Minibinder design against bifunctional adenosylcobalamin biosynthesis protein

A lysine beside a glycine-rich loop marks this site on the bifunctional adenosylcobalamin biosynthesis protein of Paracoccus sphaerophysae. The starting binder has 66 residues in three helices, with the third running across a largely nonpolar target surface toward that loop. All structures and outcomes here are computed predictions, untested by experiment.

Target sequence: MAKSILVTGGARSGKSLLAEQLTLQFGQPAIYVATAQAGDAEMAARITDHRSRRGDGWTTVETPLALVQTLRDTDDGSPRLVDCLTLWLSNLMLAGADWGGEAADLAASLPALQGPVVLVTNEVGAGIVPANALARDFRDAAGVVNQRIAAACDEVWLSVAGCPMRIKPQ

Starting binder: SAEEVLELINEYLEKYGPLDAVIGKQLEKLKKELKELVKEGASEKEIYKVAIKVIQTVLIWDMLQD

This is the structural model for those sequences.
């Protein structure tokens, strides 16, 4: 039975490093599941450069939208690091997809996966998304996604100022 | 509304533009996109997509801080 772990934190909280460490504890090779989509060539180059810095022991799969299918297609026992659910939500919204249904499908699929999955998300209420009324709709949707995925995961970790804390199970 | 999206962009420019010039350029580009959509009489759905792109920009910035 594969282990599922959600890692959350605010901007610059150390959540990415924690998630990488937790993923590599399951073994190598690990699969980095990248959800980020560039808006232009300059941003695309930065994303590509950032992805190339991950070292030996990682392979990368790009999946801006079809996250559940990608997790099924890569389910060969290798640990997966999904980076990140918040960008995945934004991609779904831009595509006009049923993000609530997609989150439900992801939550339902996690117990059936054979290999470990570590998922990164943001504590969007911690200031990265401001109190602007239109941004509130995004913040509320992200909160729903985070709660649904957290309920389905075996563990939830919070990173604050580089300090990890497992908040599920306590 | 377009005013709310502009407010978001300006807030993010103030906070993140000094931290990362590339992110600042992307936010300025989105601001120009918003102004053009307003001139063209674009729908609320198209204007809302700009807000999501603005939020995306800062989320990508956060990801790149590894």
């Amino acid at each position: 039975m594969a282990k599922s772990i959600l890692v959350t934190g605010g901007a610059r909280s150390g959540k990415s490093l924690l998630a990488e460490q937790l993923t590599l504890q399951f073994g190598q090779p690990a699969i980095y599941v990248a959800t980020a989509q560039a808006g232009d060539a300059e941003m695309a180059a930065r994303i590509t450069d950032h992805r190339s810095r991950r070292g030996d022991g990682w392979t990368t799969v790009e999946t801006p939208l079809a996250l559940v299918q990608t997790l099924r297609d890569t389910d060969d026992g290798s640990p997966r690091l999904v980076d990140c659910l918040t960008l995945w939500l934004s991609n779904l919204m831009l595509a006009g997809a049923d993000w609530g249904g997609e989150a439900a499908d992801l939550a339902a699929s996690l117990p059936a996966l054979q290999g470990p999955v570590v998922l990164v998300t943001n504590e969007v209420g911690a200031g990265i998304v401001p109190a602007n009324a239109l941004a509130r709709d995004f913040r509320d949707a992200a909160g729903v996604v985070n709660q649904r995925i957290a309920a389905a995961c075996d563990e939830v970790w919070l990173s604050v100022a580089g300090c990890p804390m497992r908040i599920k199970p306590q | 509304s377009a005013e709310e999206v502009l407010e978001l962009i300006n807030e993010y420019l103030e906070k993140y533009g000094p931290l990362d010039a590339v992110i600042g350029k992307q936010l300025e580009k989105l601001k120009k996109e918003l102004k053009e959509l307003v001139k063209e009489g674009a729908s609320e759905k198209e204007i809302y997509k700009v807000a999501i792109k603005v939020i995306q920009t800062v989320l990508i910035w956060d990801m790149l801080q590894d």

Each round edits the incumbent, the best design so far, and edits carry forward only where stated.

1. In terms of predicted binding, S1F, E11I and D66Q are a step backward from the starting design. Binder F1 settles against target L134, while I11 mostly loses target P130. At the binder's tip, Q66 still touches target S16 but gives up the hydrogen bond to it, which may contribute to the decline.

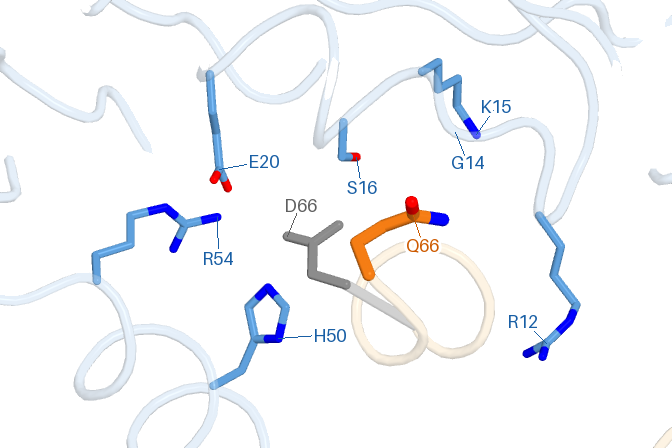
D66Q near target R12, K15 and S16, with the old side chain gray, the new one orange and target residues blue. These views use one predicted model apiece and draw its polar contacts as dashes; only those that persist from model to model count as bonds in the text.

2. Carrying K29I, I52F and L59Y, the binder is predicted to bind far less readily. I29 cannot keep the salt bridge to target D40, F52 trades target S90 and F138 for M93, and Y59 extends to target N122. The aromatic rings may be too bulky for these positions.

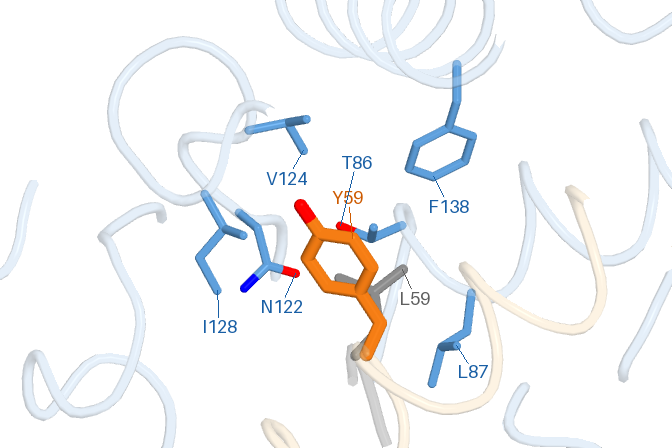
L59Y among target T86, L87, N122 and F138.

3. With D20N, M63Y and D66Y, the modelled association seems to deteriorate. The tyrosines add hydrogen bonds, Y63 to target Y32 and R51, and Y66 to target E20. However, the salt bridge to target R46 and the hydrogen bond to target S16 disappear, suggesting that the aspartates offer more than the new contacts do.

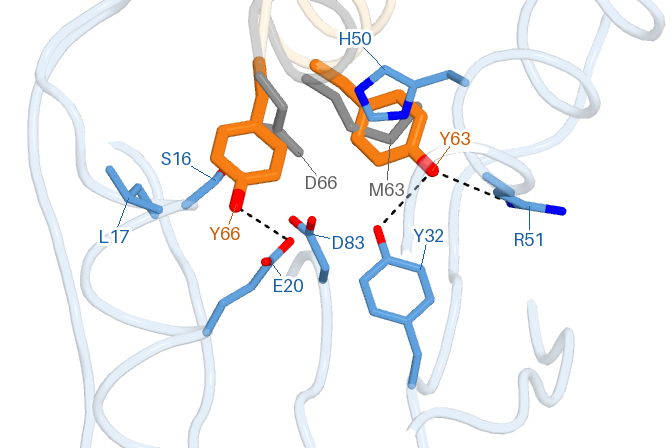
M63Y and D66Y with target S16, E20, Y32 and R51.

4. On the matter of E11T, I23D and K29H, predicted binding suffers. T11 keeps target P130, D23 exchanges nonpolar contact with target M43 for a salt bridge to R46, and H29 lets go of target D40. Since binder D20 already pairs with that arginine, another acid may add little.

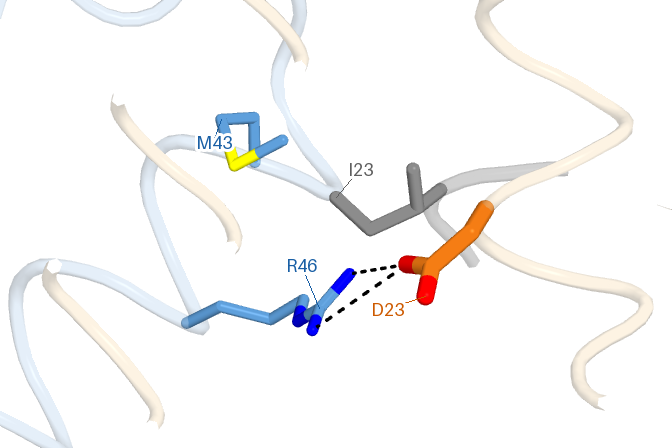
I23D beside target M43 and R46.

5. Binding-wise, the I23L, Q26S and L64V variant is predicted to be essentially unchanged. L23 loses target M43 and the shorter V64 loses target I47, while S26 gains a hydrogen bond to target D40. The polar gain may offset the lost packing.

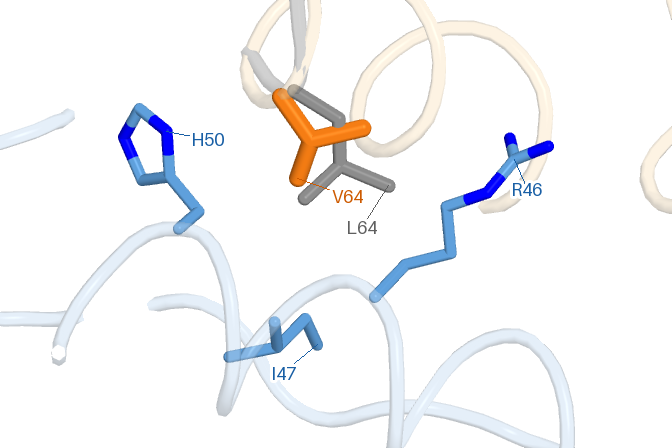
L64V with target R46, I47 and H50.

6. In terms of computed binding, E7S, Y12F and Q65Y are neither a gain nor a loss. Binder position 7 still only grazes target N132. Lacking a hydroxyl, F12 drops the hydrogen bond to the target's I128 backbone but stays against P130, while Y65 forms hydrogen bonds with target R12 and R46.

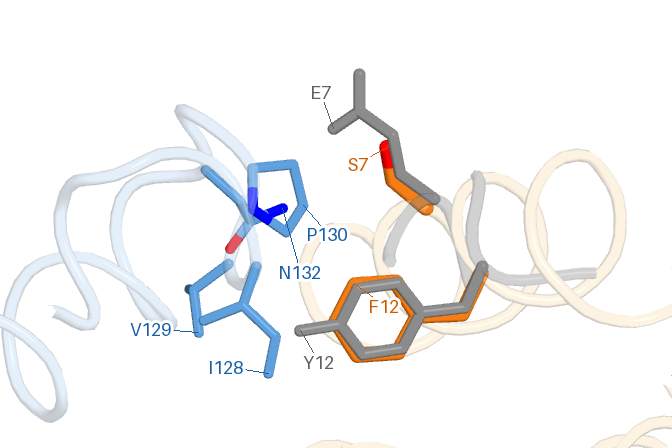
Y12F and E7S along target I128, P130 and N132.

7. Given E11Q, K15R and Y48A, the binder is expected to bind about as before. Binder R15 gains a hydrogen bond to the backbone of target G127, while Q11 and A48 largely withdraw from target P130 and L134, respectively. Those contacts seem dispensable or replaceable.

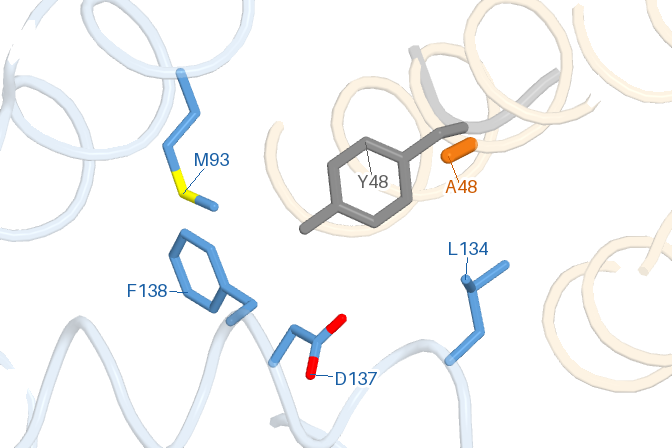
Y48A near target M93, L134 and F138.

8. With K25R, A51G and Q65N, the modelled association seems to improve, and this design becomes the incumbent. R25 keeps the salt bridge to target E42, while G51 and N65 retreat from target L134 and R12. Binder D66 gains hydrogen bonds to the backbone of target R12 and S13, in a loop whose amide groups suit a carboxylate. This may help, though similar bonds appear without benefit in rounds 4 and 6.

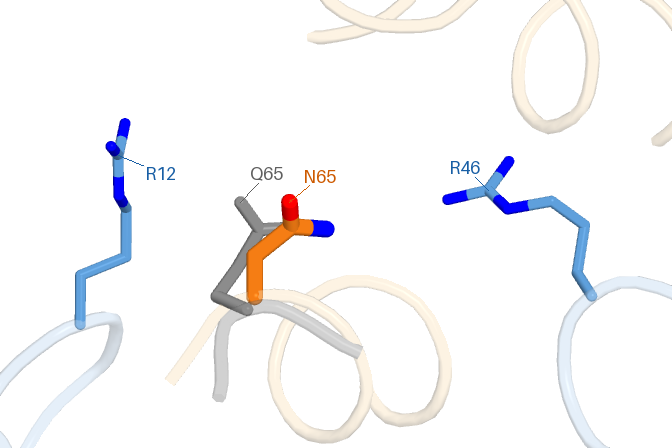
Q65N beside target R12 and R46.

9. As for E4V, E7A and I55M, predicted binding is largely unaffected. V4 retains the hydrogen bond to target N132, which uses the binder's backbone, and A7 remains peripheral. M55 reaches target L134 and A135 as well as F138, but the wider contact brings no evident reward.

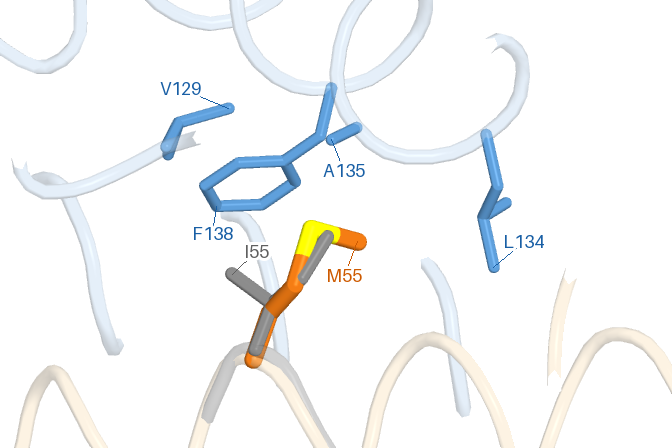
I55M among target L134, A135 and F138.

10. Binding-wise, the R25K, Q26F and L59M variant is predicted to be impaired. K25 still pairs with target E42, and M59 loses target I128. F26 spreads from target M43 onto D40, E42 and R46, possibly disrupting the salt bridge between binder D20 and target R46, which disappears.

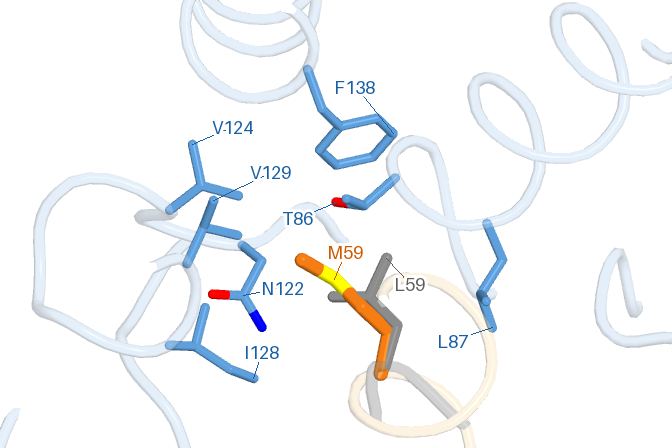
L59M among target T86, L87, I128 and F138.

11. In terms of predicted binding, V22E, Q56I and L59I are a large step backward from the incumbent. E22 takes over target R46 from binder D20 but sits near the like charge of target E42. I56 cannot hydrogen-bond to target S90 and N91, and I59 loses target I128. Repulsion, lost polar bonds and altered shape could all contribute.

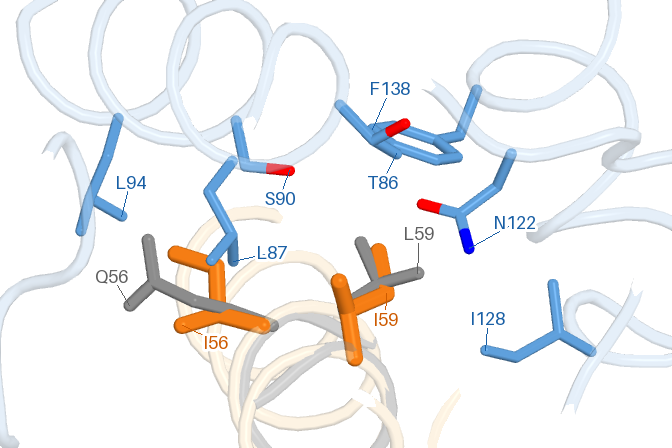
L59I and Q56I with target L87, S90, I128 and F138.

12. Bearing I55F, M63T and D66T, the binder is expected to bind less readily. F55 adds contact with target V129, L134 and A135, but T63 leaves target A36. T66 loses all the hydrogen bonds to target R12 through S16, along with the salt bridge to target K15, plausibly the greater cost.

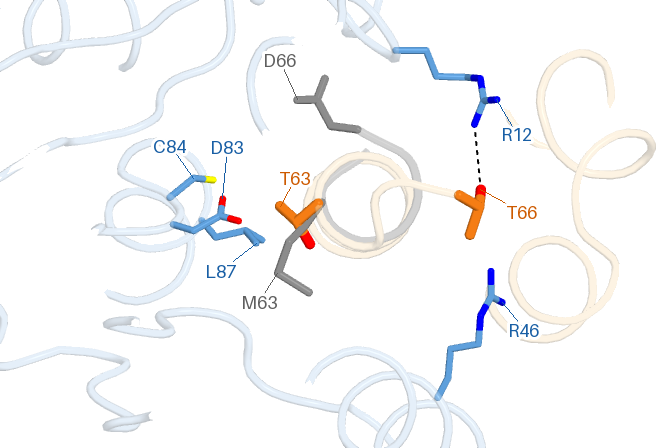
D66T and M63T near target R12, D83 and L87, with the old binder laid onto the new pose.

13. With Y12D, I60L and L64M, the computed association seems to hold. D12 detaches from target I128 and P130, suggesting that this part of the binder's first helix matters little. L60 keeps target L87 and swaps I47 for A36 and M43, while M64 preserves the packing against target R46, I47 and H50.

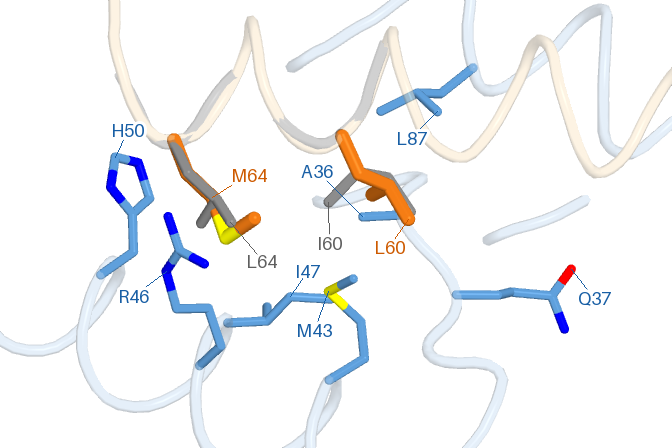
I60L and L64M with target A36, M43, I47 and H50.

14. On the matter of E4V, Q26S and Y48F, predicted binding improves, and all three edits enter the incumbent. V4 keeps its backbone bond to target N132, S26 hydrogen-bonds to target D40, and F48 touches target M93 as well as L134. Phenylalanine may suit that nonpolar patch, and the other two edits have appeared in neutral rounds, but no variant isolates its effect.

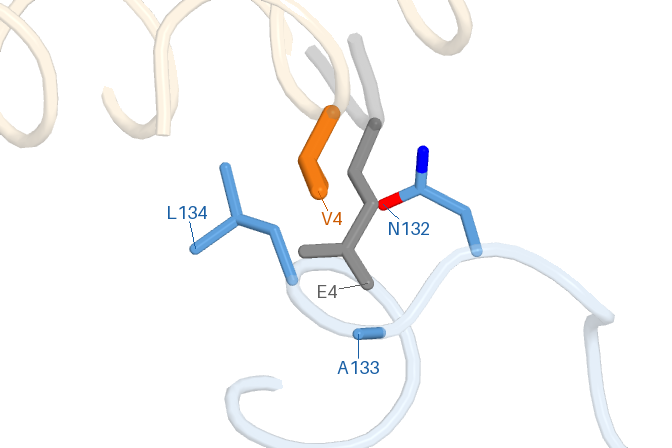
E4V beside target N132, A133 and L134.

15. Binding-wise, the E7D, E11D and I52V variant is modelled as about unchanged. The shorter acids pull back from target N132, costing binder position 7 its hydrogen bond. V52 still meets target S90, M93 and L94, so a slightly smaller branched side chain appears sufficient.

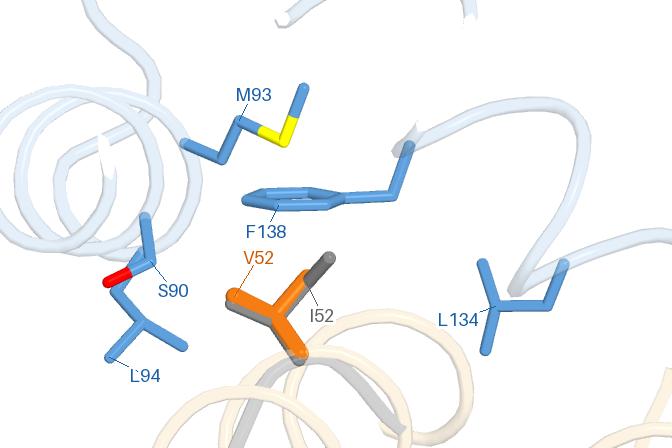
I52V against target S90, M93 and L94.

16. In terms of predicted binding, D20A, S26N and I52A fall far behind the incumbent. A20 forfeits the salt bridge to target R46, and N26 loses the hydrogen bond to target D40. A52 reaches only target L94, probably leaving space that isoleucine or valine fills.

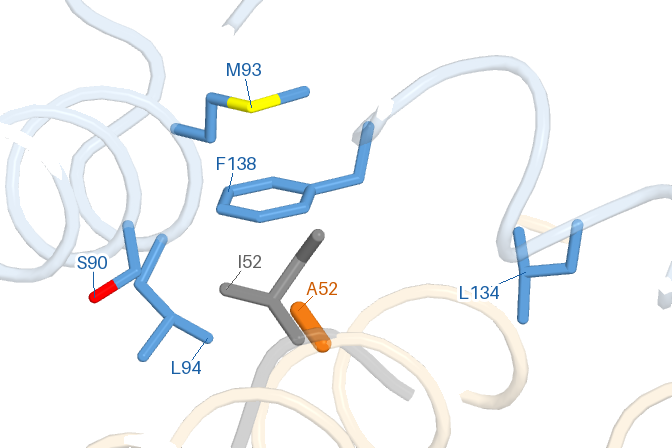
I52A with target S90, M93 and L94.

17. Carrying E7F, V22N and Q56M, the binder is predicted to bind less readily. F7 loses the hydrogen bond to target N132, and N22 shifts from target E42 to R46. M56 adds contact with target L94 but, like isoleucine earlier, sacrifices the hydrogen bonds to target S90 and N91, a likely cost.

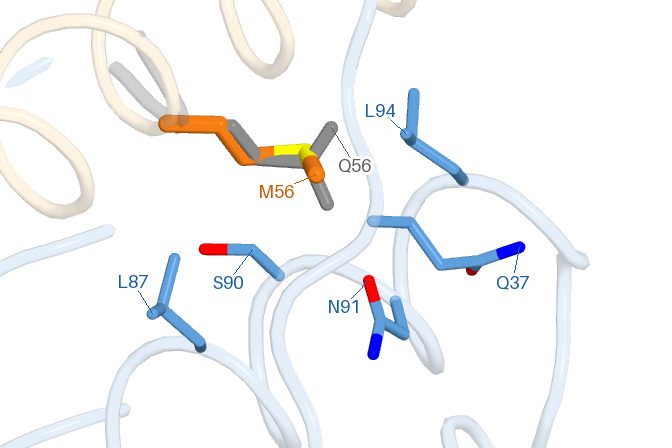
Q56M among target L87, S90, N91 and L94.

The best design overall comes from round 14. It carries E4V, K25R, Q26S, Y48F, A51G and Q65N, has a confidently modelled interface, and is predicted to bind better than the start.

Final binder: SAEVVLELINEYLEKYGPLDAVIGRSLEKLKKELKELVKEGASEKEIFKVGIKVIQTVLIWDMLND

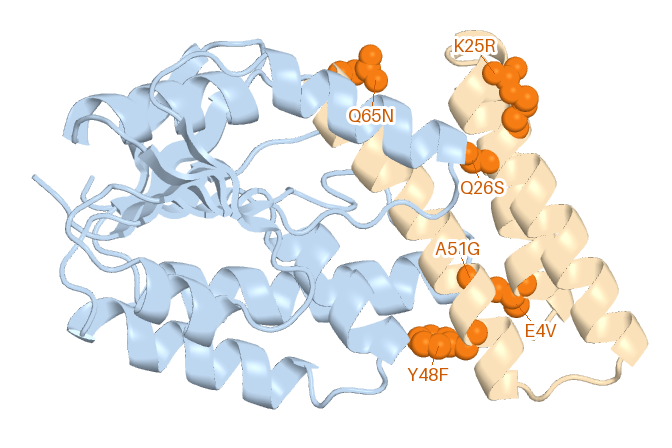
The final complex, with the target pale blue, the binder pale orange and side chains that differ from the start as orange spheres.

Because edits come in groups, this target's preferences at single positions are inferences. The predictions favor an acidic binder tip, with D66 against the target's glycine-rich loop and K15, supported by binder D62, which is never varied. Along the binder's third helix they favor Q56 for hydrogen bonds to target S90 and N91, L59 against target T86, L87 and F138, and M63 beside target A36. The target's M93, L94 and L134 surface appears to suit isoleucine or valine at binder position 52, and possibly phenylalanine at 48.

Around the binder's second helix, the predictions favor complementary polar groups: D20 for target R46, basic residues at 25 and 29 for target E42, and serine at 26 for target D40. They tolerate conservative changes at binder positions 60 and 64 and considerable variation in the first helix. They disfavor removing the binder's acids at 20 or 66, placing an acid near target E42, making position 56 nonpolar, replacing L59 or M63, and putting either an aromatic ring or alanine at 52.